Scientist: A phenylalanine on a loop of this target, an XRE family transcriptional regulator from Bacteroidota, lies against the nanobody's framework and two of its binding loops.
The target sequence is: MDIQMEIFLKLLETVHFNQSEFARIVGKPPERVSEWKNGKHLPSFKQLLVMADKLGYNLNVELVKQRKIKKA
The starting nanobody is: QVQLQESGGGLVQPGGSLTLSCAASGYWSNILVIGWFRQAPGKENEGVAAINRRLNTLTYADSVKGRFTISRDNAKDTVYLRMNSLKPEDTAIYYCASLAYDPELGRNRDYWGQGTQVTVSS

Modelled complex:
């Protein structure tokens, strides 16, 4: 799953998956939200940051060092 | 190819309880989000409670927190909404709905049940 889809669904979860309320808060047409939900288009990272801010959230990005898996 | 079937609605007095069931048939593993929406007469559809299956997180509308509980039975592919302390403003048609991946389309789709009426009246 694309990371943009995961972030979008987390944002939509903040309004209990209420698509109409989400669209009103972030200032987007409901049709655009539907296109994001179905994956036809993904919101850009810039759009995700703007939408998170309008919902009252910060998006923070962290790099987590991968653990090397020892073989045998 | 997810099909959703609600049951458990009815008439109840204020302060009463009901439990709604949503049986999901088809490919449960394709469901990303599943939950409950409601639509009261003359009002917009609103999200009530949902399960994010990837994160195993739950969300509730503020108006139902502490009164409603969403849960799932993995053995039966069924989602429940236990509704306690019901109020007249909870009167609505309750819909089970899901966002699920459709492999034939290669995209996600919304799936909706037919709805079940909950009426809370004195």
């Amino acid at each position: 799953m694309d990371i943009q889809m995961e972030i979008f669904l987390k944002l939509l979860e903040t309004v209990h998956f209420n698509q109409s309320e989400f669209a009103r808060i972030v200032g987007k047409p409901p049709e655009r939200v539907s296109e994001w939900k179905n994956g036809k288009h993904l919101p850009s990272f810039k759009q995700l940051l703007v939408m998170a801010d309008k919902l009252g959230y910060n998006l923070n990005v962290e790099l987590v060092k991968q653990r090397k898996i020892k073989k045998a | 190819q997810v099909q959703l079937q609600e049951s458990g609605g009815g008439l109840v007095q204020p302060g009463g309880s009901l439990t709604l069931s949503c049986a999901a048939s088809g490919y449960w593993s394709n469901i990303l989000v599943i939950g409950w929406f409601r639509q009261a007469p003359g009002k917009e559809n609103e999200g009530v409670a949902a399960i994010n299956r990837r994160l195993n997180t739950l969300t509730y509308a503020d108006s139902v927190k502490g009164r409603f509980t969403i849960s799932r039975d993995n053995a039966k592919d069924t989602v429940y909404l236990r509704m306690n302390s019901l109020k007249p403003e909870d009167t609505a048609i309750y819909y089970c709905a899901s966002l699920a991946y459709d492999p034939e389309l290669g995209r996600n789709r919304d799936y909706w049940g037919q709805g079940t009426q909950v009426t809370v009246s004195s």

Colleague: That is the target's Phe17, touched by the binder's Val33, Phe37 and Ala50, numbering sequentially along each chain rather than by an antibody scheme. All structures and binding outcomes here are computed, and none has been measured.

Scientist: The binder's Asn108, in CDR3, hydrogen-bonds to the backbone of target Lys37, and rests against Asn38 with a bond between their backbones. What does N108K do?

Colleague: It comes out far behind the starting design in the prediction. No reliable pose emerges, perhaps because a long, positive lysine fits poorly beside the target's Lys37.

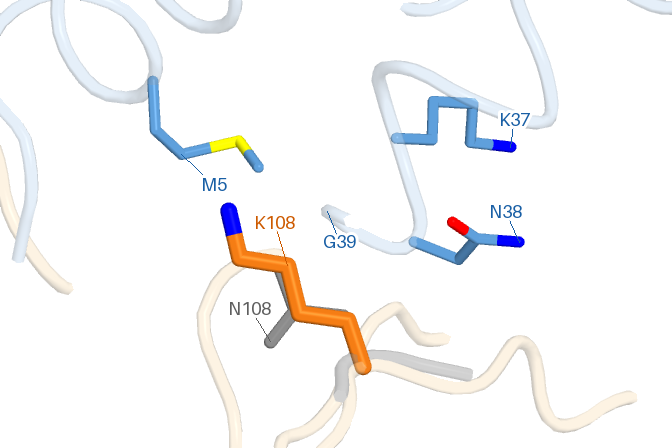
N108K overlaid on the earlier pose near Lys37 and Asn38, with the old side chain gray, the new one orange and target residues blue. Only one of the repeated predictions is pictured each time, with dashes for its possible hydrogen bonds; the description keeps to bonds found in a majority of the models.

Scientist: And N108D, an acid of nearly the same shape?

Colleague: Also a large predicted loss, with no dependable pose. Aspartate lacks the amide's hydrogen-bond donor, which the Lys37 backbone probably needs.

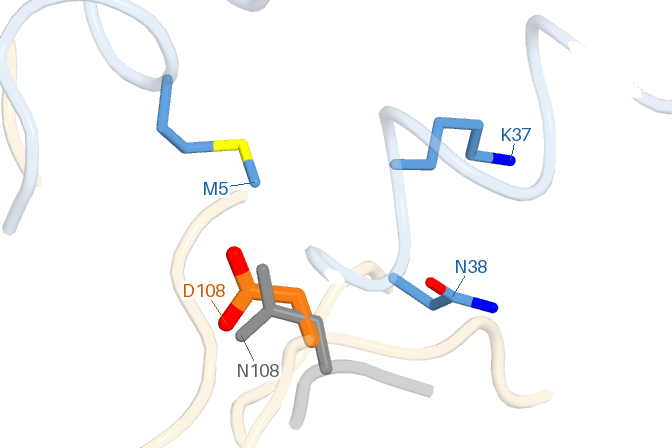
N108D overlaid on the earlier pose near target Lys37 and Asn38.

Scientist: Binder Thr59, in CDR2, touches target Glu13, His16 and Phe17, hydrogen-bonding to His16 and the Glu13 backbone. What about T59V with N108Q?

Colleague: That design is much less likely to bind, by the model, and its placement is uncertain. Valine removes a hydroxyl and glutamine lengthens the amide's reach; either could be responsible.

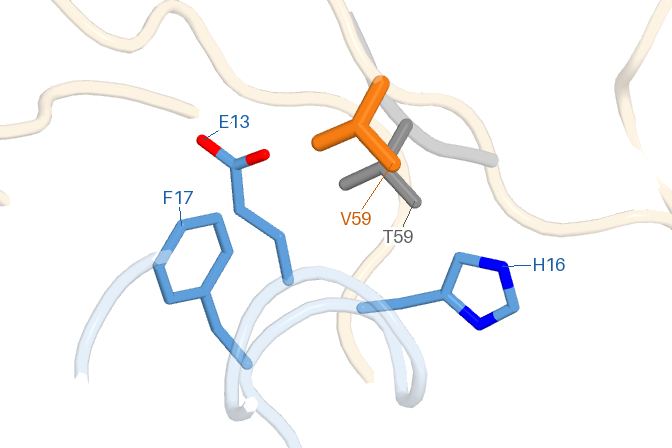
T59V beside target Glu13, His16 and Phe17.

Scientist: Binder Leu58 only grazes target Glu13, while Arg107 in CDR3 lies against Lys40. How do L58I and R107Y fare together?

Colleague: They give a predicted gain and become the baseline. Ile58 still only grazes Glu13, while Tyr107 meets both Asn38 and Lys40. Replacing a positive charge beside a lysine with a neutral ring plausibly helps, though the swaps aren't separated.

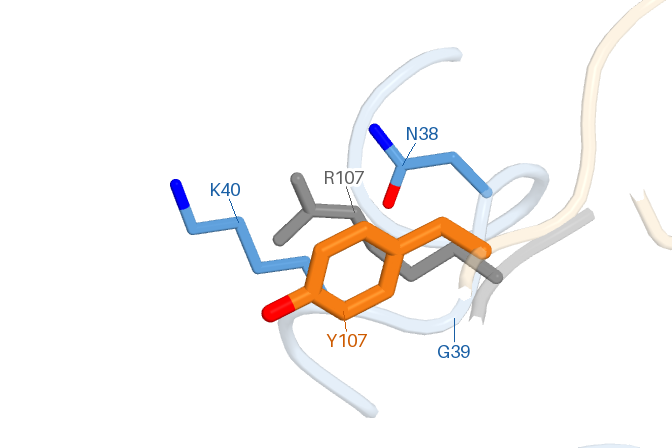
R107Y beside target Asn38, Gly39 and Lys40.

Scientist: Binder Thr57 hydrogen-bonds to target Glu13, and Asp110 forms a salt bridge with Lys37. What follows from T57E and D110A?

Colleague: A much weaker binder is expected, and no convincing pose appears. One swap sets acid against acid and the other removes the salt bridge, so both are suspects.

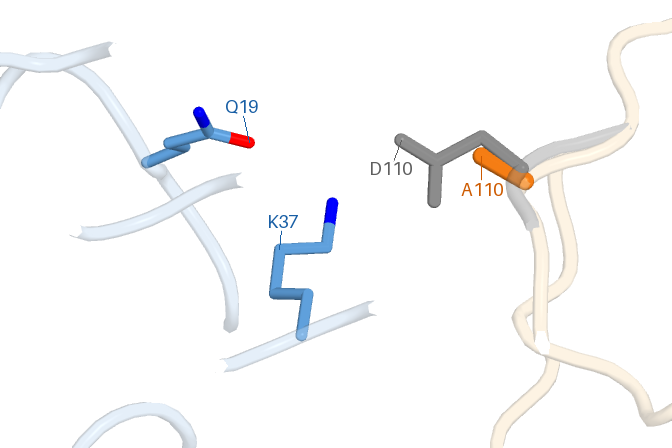
D110A overlaid on the earlier pose near target Gln19 and Lys37.

Scientist: Suppose N108S shortens the asparagine that reaches the Lys37 backbone.

Colleague: It falls behind the baseline in the prediction. Ser108 keeps the contact and backbone bond with Asn38 but loses the bond to Lys37, probably because it is too short.

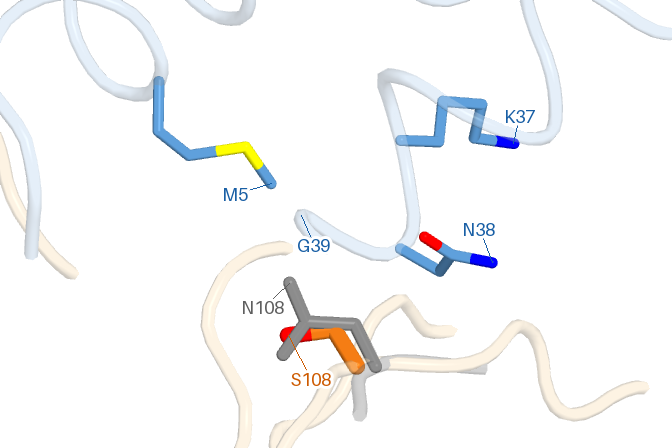
N108S beside target Lys37 and Asn38.

Scientist: T59S keeps the hydroxyl of the threonine that bonds to Glu13 and His16. What happens?

Colleague: The model makes it less likely to bind. Ser59 merely touches Glu13, losing its hydrogen bonds and its contact with His16 and Phe17. Threonine's methyl may both fill space and aim the hydroxyl.

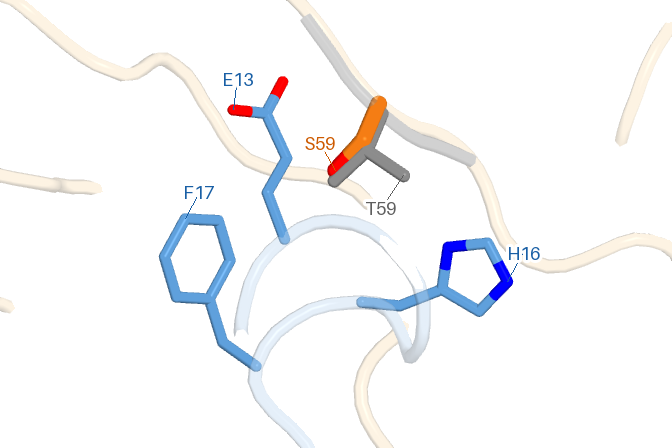
T59S beside target Glu13, His16 and Phe17.

Scientist: Binder Arg54, in CDR2, touches target Met1 and forms a salt bridge with Glu6. What about R54Y?

Colleague: That is a large predicted loss. Tyr54 touches both residues and hydrogen-bonds to Glu6, but Thr59 loses its bond to the Glu13 backbone. The rigid ring may shift the loop.

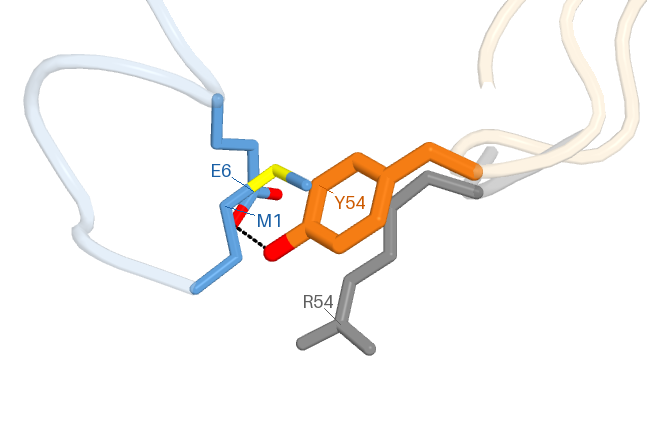
R54Y beside target Met1 and Glu6.

Scientist: Binder Leu55 rests on target Lys10. What if L55W accompanies D110Q, at the aspartate paired with Lys37?

Colleague: The prediction is about level, so the baseline stays. Trp55 still rests on Lys10, and Gln110 hydrogen-bonds to Lys37. Binder Leu32 gains contact with Leu9, while Tyr107 loses Asn38. A neutral partner may suffice for Lys37, or the swaps may offset each other.

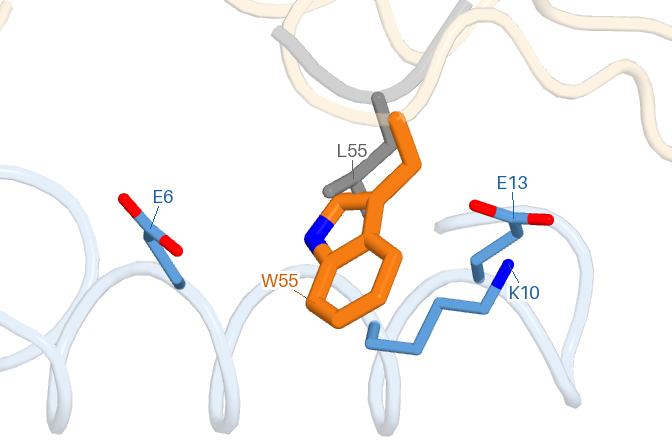
L55W beside target Glu6, Lys10 and Glu13.

Scientist: Val33, in the binder's CDR1, touches target Phe17. What does V33Y do?

Colleague: It comes out ahead in the prediction and is the new baseline. Tyr33 keeps Phe17, reaches Leu9 and hydrogen-bonds to Lys37. Binder Leu32 also meets Leu9, and Asn52 meets Phe17. The ring seems to cover a hydrophobic patch while its hydroxyl serves the polar edge.

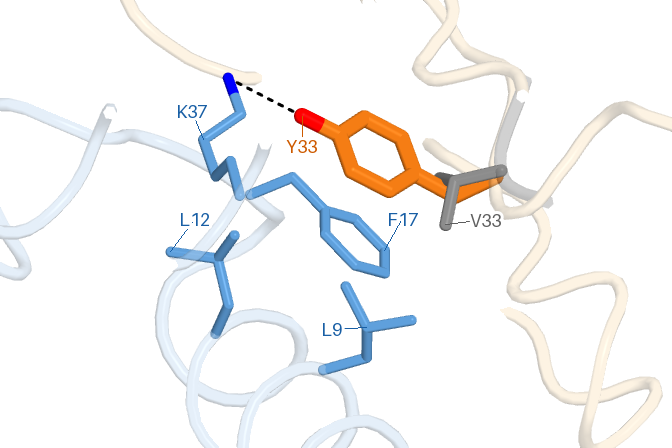
V33Y among target Leu9, Leu12, Phe17 and Lys37.

Scientist: How about N108L, a similar-sized but nonpolar replacement for the asparagine bonded to Lys37?

Colleague: It is expected to be a far weaker binder. Leu108 keeps the Asn38 interactions but loses the bond to Lys37. Covering that backbone without offering a polar partner may be costly.

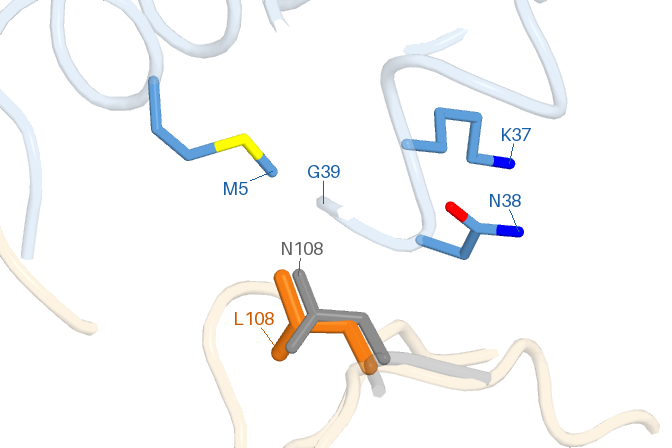
N108L beside target Lys37 and Asn38.

Scientist: In the current baseline, Arg54 touches Met1 but no longer bridges to Glu6. What comes of R54A?

Colleague: A predicted gain, and the swap is carried forward. Ala54 still touches Met1, so the contacts don't explain it. Given the tyrosine result, a small side chain may simply let the loop settle.

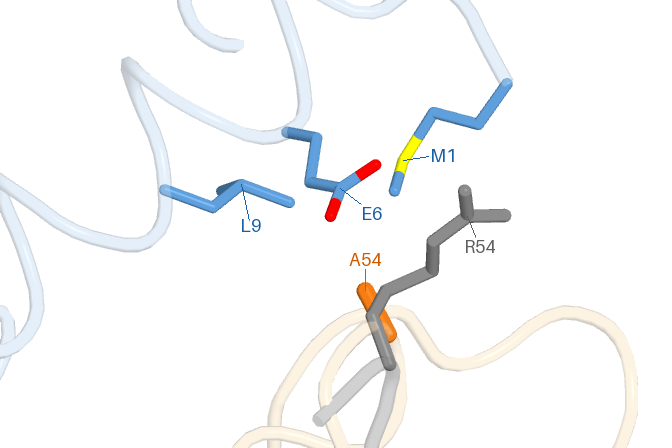
R54A beside target Met1, Glu6 and Leu9.

Scientist: Tyr33 touches Leu9, Phe17 and Lys37, and Tyr107 touches Asn38 and Lys40. What if Y33V and Y107R restore the originals?

Colleague: The design comes out behind in the prediction. Val33 keeps only Phe17, Arg107 touches Asn38 but puts its positive charge near Lys40, and binder Asn52 loses its hydrogen bond to Glu13. Either reversal could contribute.

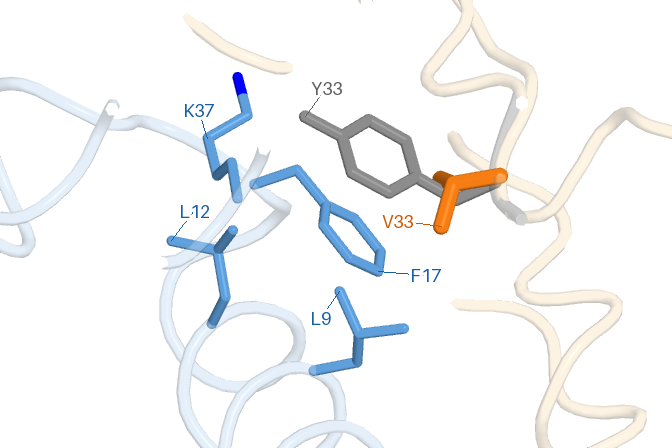
Y33V among target Leu9, Leu12, Phe17 and Lys37.

Scientist: Binder Leu99, in CDR3, lies against target Lys37. How does L99D do alongside N108L?

Colleague: It is far less likely to bind, by the model, which finds no trustworthy pose. N108L was already a large predicted loss alone, so this says little about Asp99.

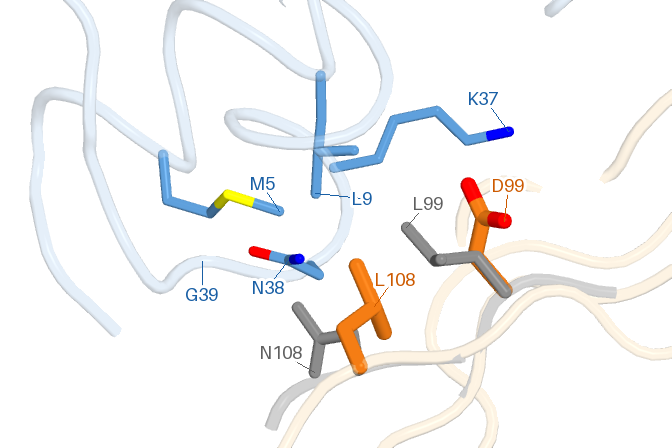
N108L and L99D overlaid on the earlier pose near target Leu9, Lys37 and Asn38.

Scientist: And Y33I, putting a branched hydrophobe where tyrosine spans Leu9, Phe17 and Lys37?

Colleague: The predicted loss is large. Ile33 touches only Phe17, Asn52 loses its bond to Glu13, and Thr59 loses its bond to that residue's backbone. Like valine, isoleucine seems to lack the reach and hydroxyl that help seat the binder.

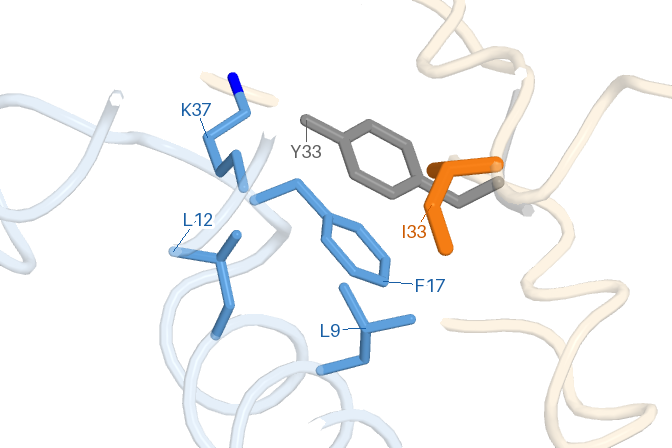
Y33I among target Leu9, Leu12, Phe17 and Lys37.

Scientist: What does D110Y make of the salt-bridge position facing Lys37?

Colleague: A much weaker binder is expected, with no settled pose. Since the design with glutamine held level, the ring's bulk may matter as well as the missing charge.

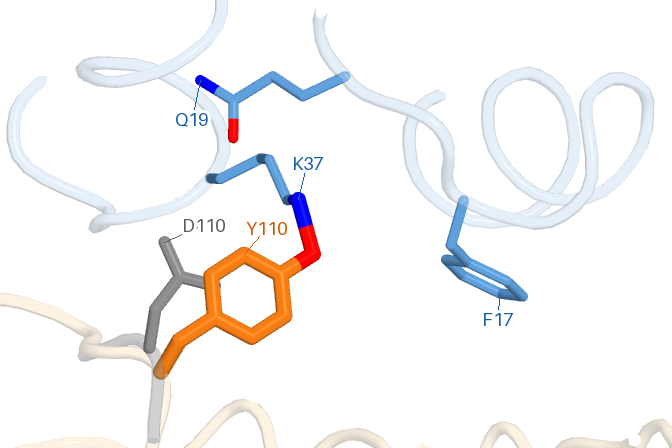
D110Y beside target Phe17, Gln19 and Lys37.

Scientist: Leu55 now touches both Glu6 and Lys10. What about L55P, with D110T at that same salt bridge?

Colleague: The pair lands far behind in the prediction and cannot be placed reliably. Proline could distort CDR2, and threonine may not reach Lys37; their effects can't be separated.

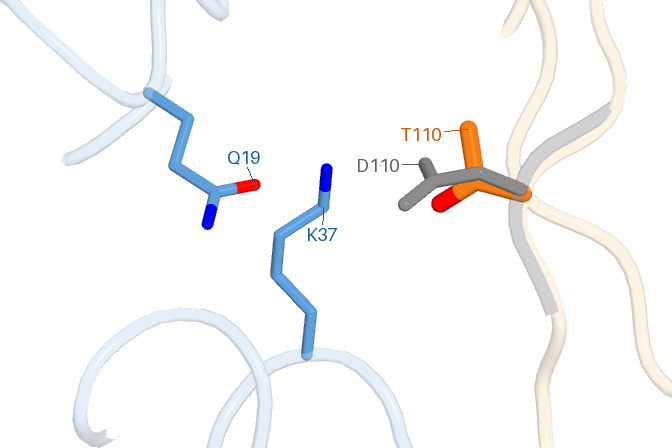
D110T overlaid on the earlier pose near target Gln19 and Lys37.

Scientist: Binder Asn52 hydrogen-bonds to Glu13 and touches both it and Phe17, while Ile58 just brushes Glu13. What happens with N52F and I58M?

Colleague: They bring a large predicted loss and no credible pose. Phenylalanine cannot supply that hydrogen bond and may crowd the site, though Met58 could contribute.

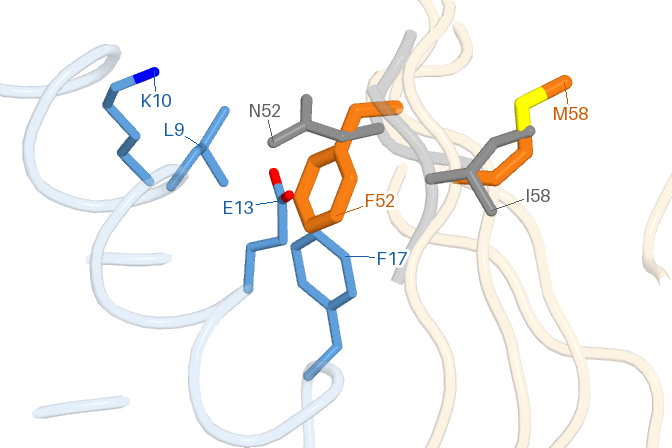
N52F and I58M overlaid on the earlier pose near target Lys10, Glu13 and Phe17.

Scientist: And T59A, trimming the threonine that meets Glu13, His16 and Phe17?

Colleague: It is expected to be a weaker binder. Ala59 retains only contact with Glu13, as serine did, suggesting that the position needs threonine's hydroxyl and branched shape together.

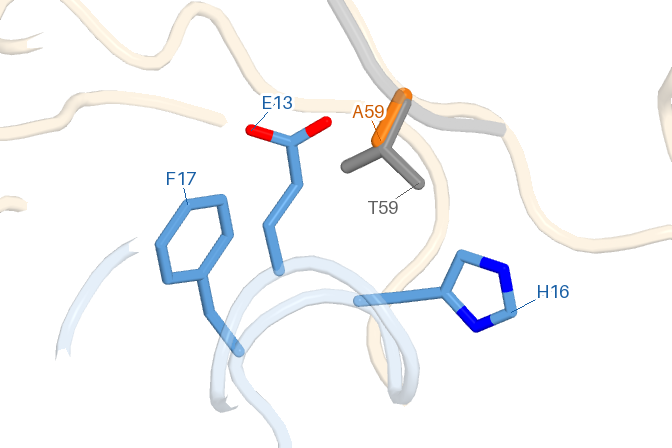
T59A beside target Glu13, His16 and Phe17.

Scientist: Which design is best overall?

Colleague: The one carrying V33Y, R54A, L58I and R107Y, which comes out far ahead of the start in the prediction.
Its sequence is: QVQLQESGGGLVQPGGSLTLSCAASGYWSNILYIGWFRQAPGKENEGVAAINRALNTITYADSVKGRFTISRDNAKDTVYLRMNSLKPEDTAIYYCASLAYDPELGYNRDYWGQGTQVTVSS

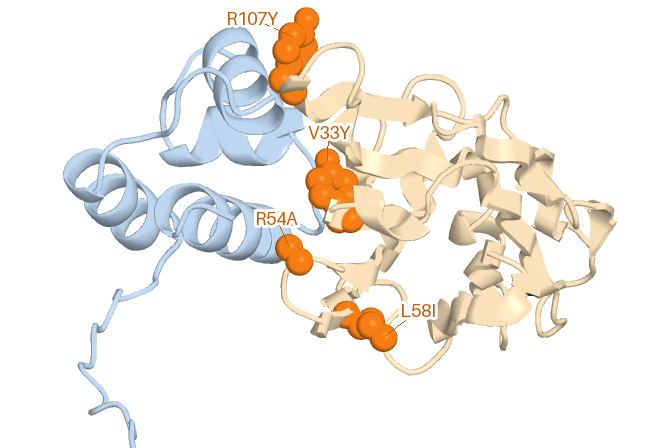
The final complex, with the target pale blue, the binder pale orange and side chains that differ from the start as orange spheres.

Scientist: So what does this target want from a binder?

Colleague: The predictions favor enclosing its Phe17 with binder Tyr33, Phe37 and Ala50, with the tyrosine also reaching Leu9 and Lys37. Its Glu13 and His16 suit compact hydrogen-bonding partners: Asn52, Thr57 and especially Thr59. Its Lys37 takes Asn108 at the backbone and Asp110 at the charged tip, although glutamine may serve at 110. At the edges, the model favors a small residue at 54 and, less certainly, neutral Tyr107 beside Lys40. The framework adds bonds from Glu44 to target Arg24, Asn45 to Asn18 and Tyr60 to His16, though no swap probes them.

The predictions argue against replacing Asn108, trimming Thr59, using valine or isoleucine at 33, or placing tyrosine at 54 or 110. More tentatively, avoid an acid facing Glu13 or a positive charge beside Lys40.